# Mutations in a nanobody modelled against a MerR-type domain

A tryptophan, its broad indole ring presented from a helix, was the most distinctive residue of the site studied here. The target was an HTH merR-type domain-containing protein from Actinomycetes, possibly one domain of a longer chain, and the binder was a 121-residue nanobody. All structures were computer models, and all effects on binding were predicted from them rather than measured.

Target sequence: MCGYVSGVPPKYVPTGEAAREIGVGRATLARWWSDGLVKPALVTAGGHARWDVDDLKRQLAERPRASGG

Starting nanobody: QVQLVETGGGLVQPGGSLRLSCAASGFTPGIVLMGWARQVPGKGLEWVSYIFISGSASYQDSVKGRFTISRDNAKSTVYLQMNSLKPEDTAVYYCATLSYDEAVGTLIASWGQGTQVTVSS

Here is the predicted structure of the unmutated complex.
């Protein structure tokens, strides 16, 4: 029942809602997932991605890094 | 090709404030986010704050409540208002963008040259 140790329960949203939160099209975010550029929080048995928007933002924020080479 | 120019760095006492500006010029299709990373002495490069094309902002935990990112809709300019500055905020701050190149199918980062922020008595 109370399996959470942290305070805030995760919110998972469909791809369209996640895309809107960051300002891209649904098809664009779906393509990013298909191409391995980002990962959803989970994928349902029917193959539908569910996103934690804060995690998605973190993934994108981590990409602009100076390359050490 | 995008060029990023940072301004607003400097020397400030603990508890003080600075406002960083970053202007993007050149061709910038597909911008997803703009924002700031910093190189802290003795540590690697770490992200600080980004604002997404939607207007949604993200912040590193250590700066939440003290730093505010914003964007000028009429120009590709992003600002970082830095309040309640601490010595541990001392770093070179880099403006960065992340863009989606649809033709190649990849996300591309672009970086400015950096501006020094020093927080010291």
């Amino acid at each position: 029942m109370c399996g959470y140790v942290s305070g805030v329960p995760p919110k998972y949203v469909p791809t369209g809602e996640a895309a809107r939160e960051i300002g891209v099209g649904r098809a664009t975010l779906a393509r990013w997932w298909s191409d391995g550029l980002v990962k959803p929080a989970l994928v349902t048995a029917g193959g539908h991605a569910r996103w934690d928007v804060d995690d998605l933002k973190r993934q994108l924020a981590e990409r602009p890094r100076a390359s050490g080479g | 090709q995008v060029q990023l120019v940072e301004t607003g760095g400097g020397l400030v006492q603990p508890g003080g404030s600075l406002r960083l500006s970053c202007a993007a010029s050149g061709f910038t299709p597909g911008i997803v986010l703009m924002g700031w990373a910093r190189q802290v002495p003795g540590k690697g490069l770490e992200w600080v704050s980004y604002i997404f094309i939607s207007g949604s902002a993200s912040y590193q935990d250590s700066v939440k409540g003290r730093f505010t990112i914003s964007r000028d809709n009429a120009k590709s300019t992003v600002y970082l208002q830095m309040n309640s500055l601490k010595p541990e905020d001392t770093a070179v701050y880099y403006c960065a963008t992340l863009s989606y190149d649809e033709a190649v199918g990849t996300l591309i980062a672009s970086w400015g040259q950096g501006t020094q922020v020093t927080v010291s008595s």

Residues were numbered sequentially along each chain, without an antibody numbering scheme. In the starting model, the nanobody's CDR3 loop lay against the target's Trp32, Leu37, Leu60, Arg63 and Pro64, while CDR2 met Glu21 to Gly23 and the helix bearing Lys57. At each step a script mutated the current lead, initially the starting nanobody, and the variant was compared with that lead.

Step 1. Leu107 to Ser altered a CDR3 residue that rested on the target's Trp32, Leu37 and Arg63. The bottom line was much poorer predicted binding. The variant could not be placed reliably on the target. Serine, small and polar, probably left bare the greasy surface that leucine had covered.

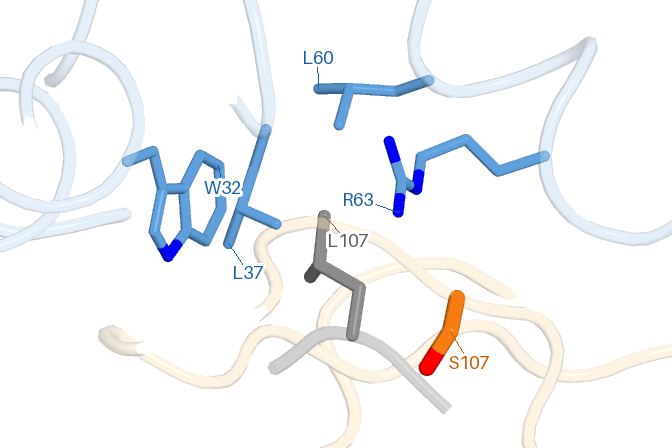
Leu107 to Ser on the earlier pose, near target Trp32, Leu37, Leu60 and Arg63, with the old side chain gray, the new one orange and target residues blue. These views use one predicted model apiece and draw its polar contacts as dashes; the text counts only contacts that most of the models share.

Step 2. Phe52 to Leu in CDR2 was paired with Thr106 to Asp in CDR3. The phenylalanine lay against the target's Ile22, Lys57 and Leu60, whereas the threonine only grazed Leu37. Under these mutations, computed affinity went down sharply. No dependable pose emerged. Either the lost ring or a new charge near a hydrophobic residue could have been responsible.

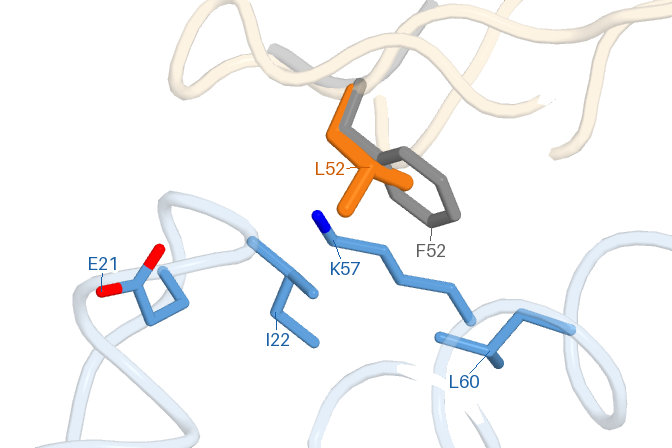
Phe52 to Leu on the earlier pose, beside target Ile22, Lys57 and Leu60.

Step 3. Leu33 to Val shortened a CDR1 side chain touching the target's Leu60, and Ile53 to Trp enlarged a CDR2 side chain touching Gly23. After both, the nanobody was predicted to hold on more loosely than the current lead. Its position was uncertain. Valine may have fallen short of Leu60, or tryptophan may have crowded the loop.

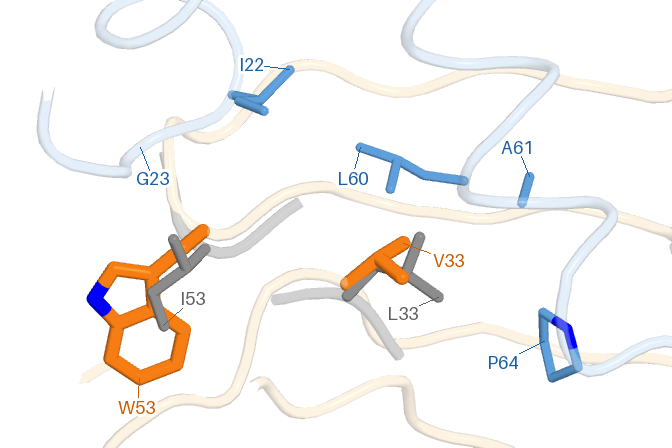
Ile53 to Trp and Leu33 to Val, with target Ile22, Gly23 and Leu60.

Step 4. Leu98 to Glu was tried in CDR3, where leucine nestled against the target's Leu60, Arg63 and Pro64. Modelled binding dropped steeply, and no convincing complex formed. Although the arginine offered an opposite charge, burying a carboxylate beside leucine and proline probably cost more than any pairing could repay.

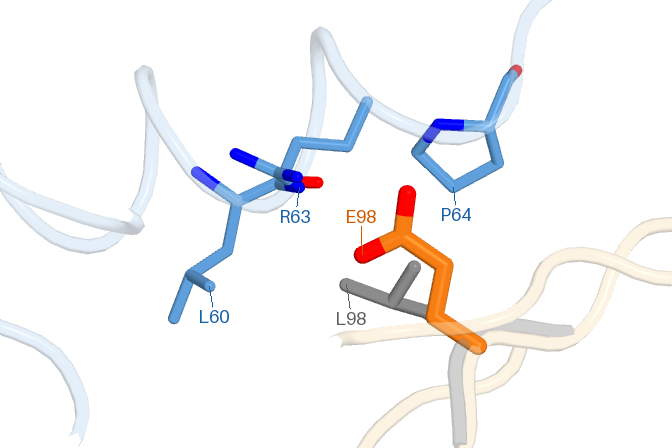
Leu98 to Glu on the earlier pose, among target Leu60, Arg63 and Pro64.

Step 5. Leu98 to Phe put an aromatic ring in place of the same leucine, among the same three target residues. Predicted affinity worsened greatly, again without a trustworthy pose. Hydrophobic character alone therefore seemed insufficient: the space apparently suited the size and branched shape of leucine.

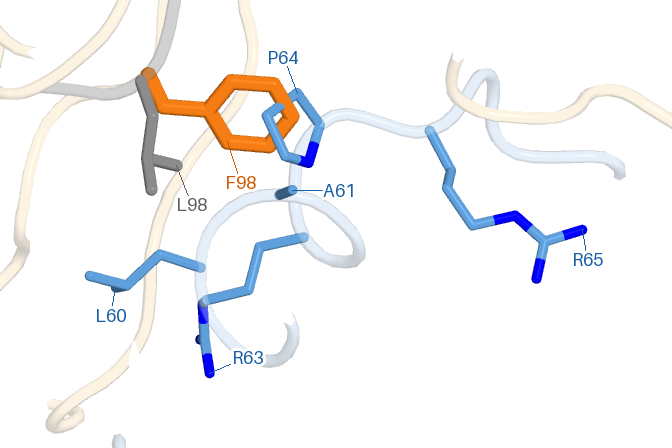
Leu98 to Phe on the earlier pose, among target Leu60, Arg63 and Pro64.

Step 6. Val32 to Tyr in CDR1 accompanied Ser54 to Arg in CDR2. The valine touched the target's Trp32; the serine touched Ile22 and hydrogen-bonded to the backbone of Glu21. The net result was poorer predicted binding. The models did not settle on an arrangement. Both replacements were much larger, so crowding was plausible at either position.

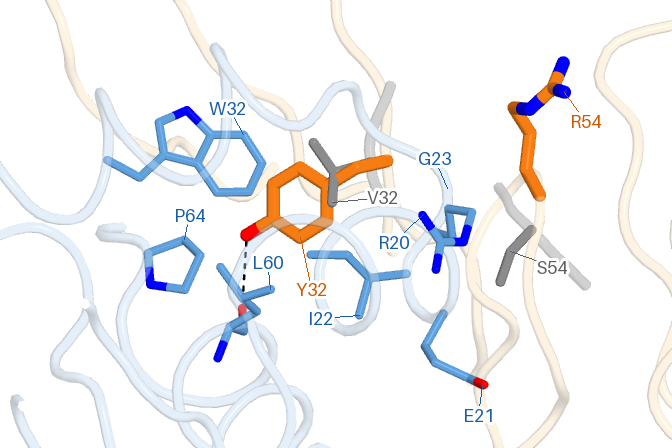
Val32 to Tyr and Ser54 to Arg, with target Glu21, Ile22 and Trp32.

Step 7. Tyr50 to Phe removed a hydroxyl from a CDR2 ring lying on the target's Ala61, while Leu107 to Gly removed the side chain covering Trp32, Leu37 and Arg63. Under this pair, expected affinity fell a long way, and no reliable pose remained. Step 1 made the loss of leucine the likelier cause, though the tyrosine mutation was never tested alone.

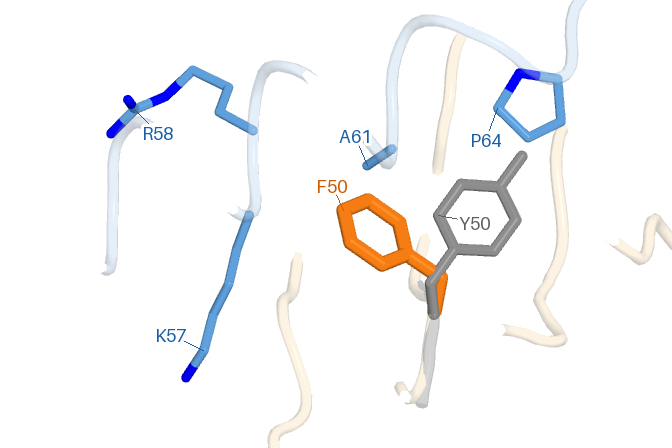
Tyr50 to Phe on the earlier pose, near target Lys57, Arg58 and Ala61.

Step 8. Leu98 to Gln and Gly105 to Phe both lay in CDR3. The leucine met the target's Leu60, Arg63 and Pro64, and the glycine brushed Asp35 and Leu37. Afterwards, the modelled hold was far looser than that of the current lead, with no credible placement. A further failure to replace leucine agreed with steps 4 and 5, but exchanging a flexible glycine could also have strained the loop.

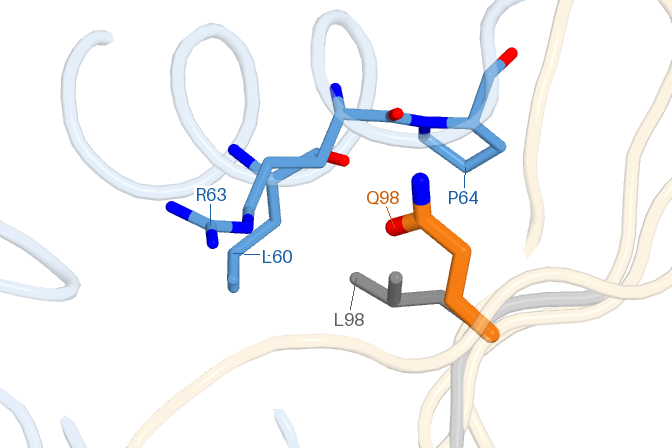
Leu98 to Gln on the earlier pose, among target Leu60, Arg63 and Pro64.

Step 9. Ser58 to Leu was tried at a CDR2 position that scarcely reached the target's Lys57. Binding rose, according to the model, and the variant became the current lead. Leucine lay against both Lys57 and Arg58, and the nanobody's framework Trp47 gained contact with Glu62. Lysine and arginine carry their charges on long hydrocarbon stems, which probably gave leucine a surface to cover.

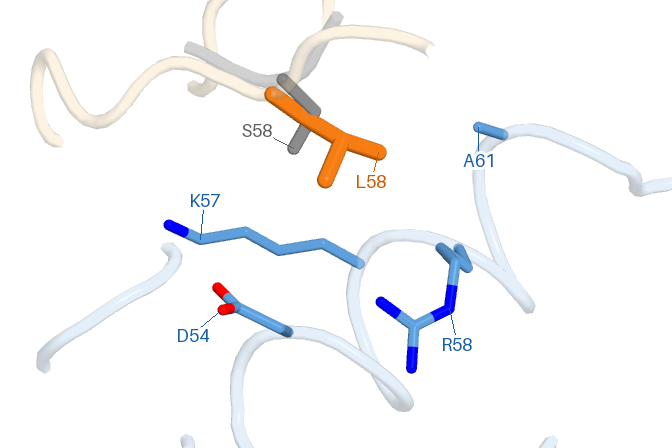
Ser58 to Leu, beside target Lys57 and Arg58.

Step 10. Leu33 to Met changed only the CDR1 residue that sat on the target's Leu60. Predicted affinity worsened markedly, and the pose became uncertain. Considered with the valine of step 3, this suggested a need for leucine's particular reach and branching, which the more flexible methionine did not reproduce.

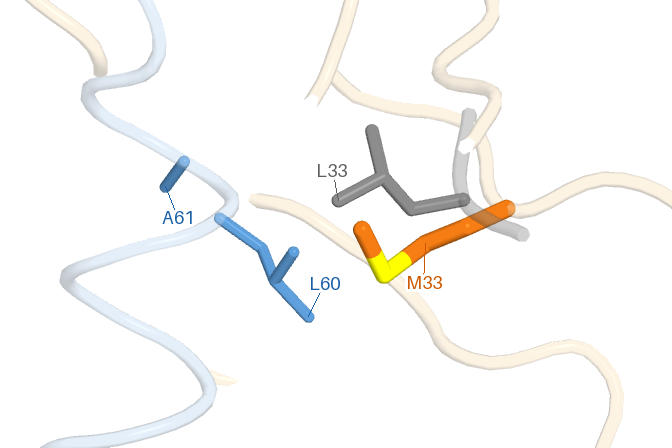
Leu33 to Met on the earlier pose, near target Leu60 and Ala61.

Step 11. Phe52 to Leu and Thr106 to Asp were repeated on the current lead. Phenylalanine still met the target's Ile22, Lys57 and Leu60, and threonine skimmed Leu37 and Arg63. The outcome was much poorer computed binding. The nanobody shifted, neither new residue kept a consistent contact, and its Leu58 left the target's Arg58. The gain of step 9 evidently could not compensate for this pair.

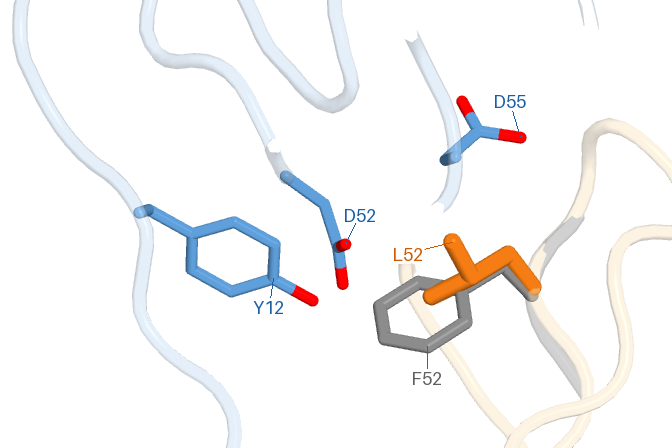
Phe52 to Leu, with the earlier binder laid onto the new pose and target Tyr12, Asp52 and Asp55 drawn.

Step 12. Ile53 to Lys replaced the CDR2 residue on the target's Gly23, and Ala109 to Ser replaced a CDR3 residue that by then had no consistent contact. Under these mutations, predicted affinity went up, and both were carried forward. Lys53 still touched Gly23, and both it and the nanobody's Ser54 formed backbone-to-backbone hydrogen bonds with Ile22. Ser109 rested on Pro64. No salt bridge appeared, so better seating of the loops seemed likelier than a charge effect, although neither mutation could be credited alone.

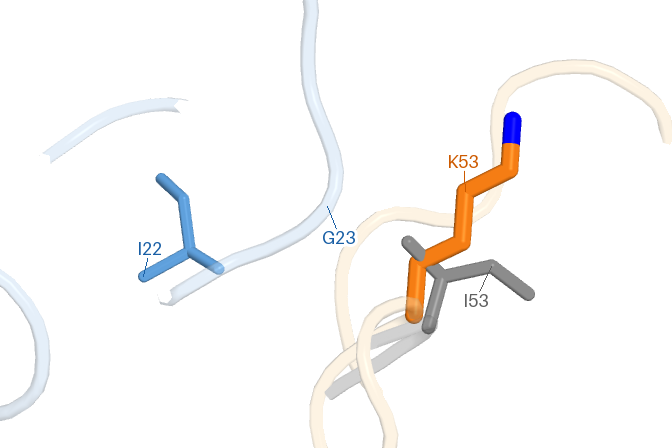
Ile53 to Lys, beside target Ile22 and Gly23.

Step 13. Phe52 to Asn exchanged the ring lying on the target's Ile22, Lys57 and Leu60 for a small amide. The nanobody was then expected to hold on far more loosely than the current lead. It could not be docked with confidence. This single mutation suggested that a large nonpolar group was needed here, in keeping with both pairs containing Leu52.

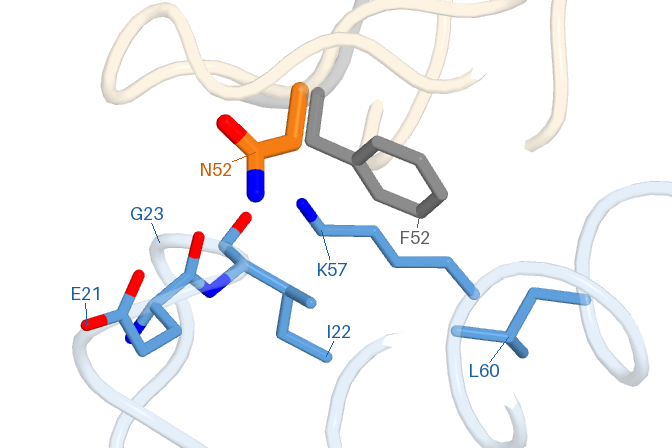
Phe52 to Asn on the earlier pose, beside target Ile22, Lys57 and Leu60.

Step 14. Ser54 to Gly was tried where serine touched the target's Ile22 and hydrogen-bonded to the backbones of Glu21 and Ile22. Modelled binding dropped. Glycine kept only the backbone bond to Ile22, although the nanobody's Ser56 picked up a bond to Glu21 and its Trp111 gained contact with Arg65. These gains apparently did not offset the lost side chain or the greater freedom of the loop.

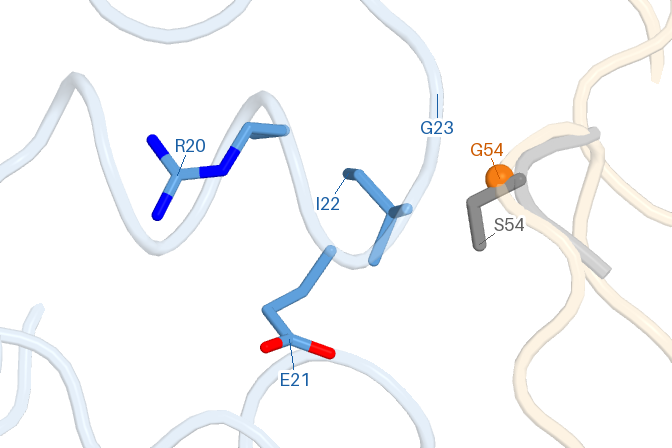
Ser54 to Gly, beside target Glu21, Ile22 and Gly23.

Step 15. Thr97 to Ile and Tyr100 to Gln were combined in CDR3. The threonine had no lasting target contact, whereas the tyrosine lay on the target's Thr28 and Trp32 and hydrogen-bonded to Arg31. Computed affinity worsened substantially. Glutamine only brushed those three residues, isoleucine made no stable contact, and the backbone bonds from the nanobody's Lys53 and Ser54 to Ile22 disappeared. Losing the ring beside Trp32 was the likelier cause, though an indirect effect of isoleucine remained possible.

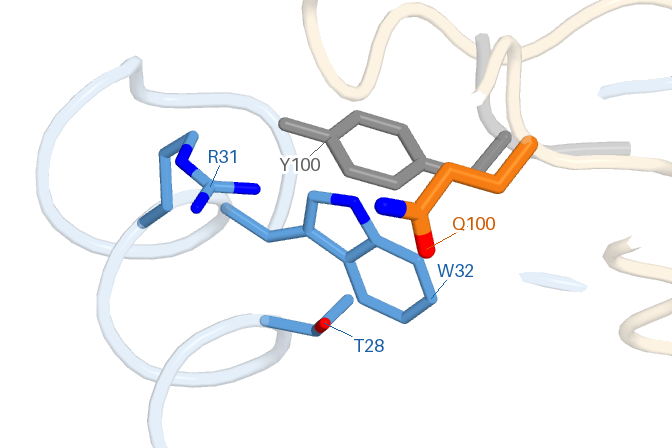
Tyr100 to Gln, beside target Thr28, Arg31 and Trp32.

Step 16. Ala57 to Thr altered a CDR2 residue that just reached the target's Lys57, and Leu107 to Phe enlarged the side chain on Trp32, Leu37 and Arg63. On balance, predicted binding improved, and this variant became the current lead. Phe107 kept all three partners and added Leu60, while the backbone of Thr57 hydrogen-bonded to Lys57. The nanobody's framework Trp111 met Arg65 and Ala66 and bonded to the Arg65 backbone. Fuller coverage of the hydrophobic patch would fit the losses seen with serine and glycine at position 107, but threonine may have shared the credit.

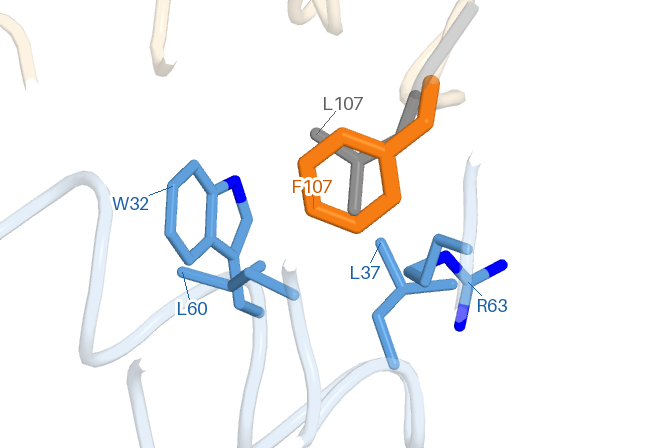
Leu107 to Phe, among target Trp32, Leu37, Leu60 and Arg63.

Step 17. Lys53 to Ser and Leu58 to Ser shortened two CDR2 side chains. The lysine touched the target's Gly23 and bonded through its backbone to Ile22; the leucine covered Lys57 and Arg58. Under these mutations, expected affinity went down steeply, and no secure pose was found. Undoing step 9 probably contributed, although the share due to position 53 was unknown.

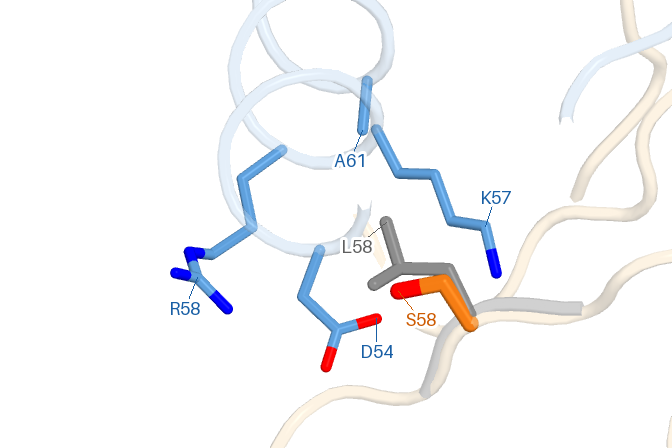
Leu58 to Ser on the earlier pose, beside target Lys57 and Arg58.

The best design overall was that of step 16, which carried Ile53 to Lys, Ala57 to Thr, Ser58 to Leu, Leu107 to Phe and Ala109 to Ser. Its interface was modelled with confidence, and its predicted binding was far better than that of the starting nanobody.

Final nanobody: QVQLVETGGGLVQPGGSLRLSCAASGFTPGIVLMGWARQVPGKGLEWVSYIFKSGSTLYQDSVKGRFTISRDNAKSTVYLQMNSLKPEDTAVYYCATLSYDEAVGTFISSWGQGTQVTVSS

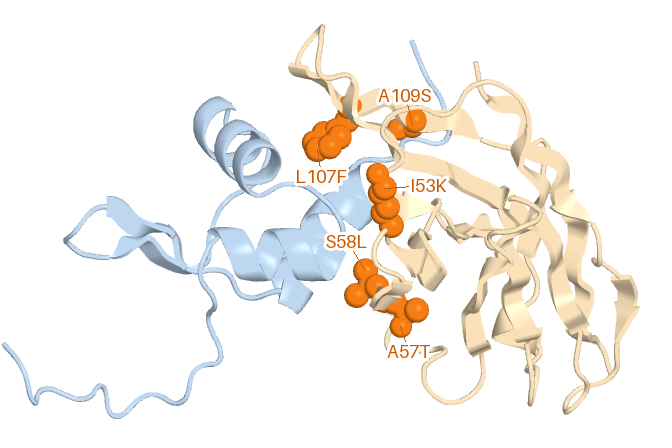
The whole final complex, with the target pale blue, the nanobody pale orange and side chains differing from the start as orange spheres.

Taken together, the predictions favored close hydrophobic coverage of the target's Trp32, Leu60 and their neighbors. On the nanobody, this meant leucine at positions 33 and 98, phenylalanine at 52, a large nonpolar residue at 107 and, on less direct evidence, tyrosine at 100. Around that core they favored Leu58 along the stems of the target's Lys57 and Arg58, and Ser54 hydrogen-bonding to the backbone of Glu21 and Ile22. Lys53, Thr57, Phe107 and Ser109 were supported only as members of pairs. The predictions disfavored small or polar replacements in the core, an acid at position 98 despite the nearby arginine, glycine at 54, and even hydrophobic substitutes for the closely fitted Leu33 and Leu98.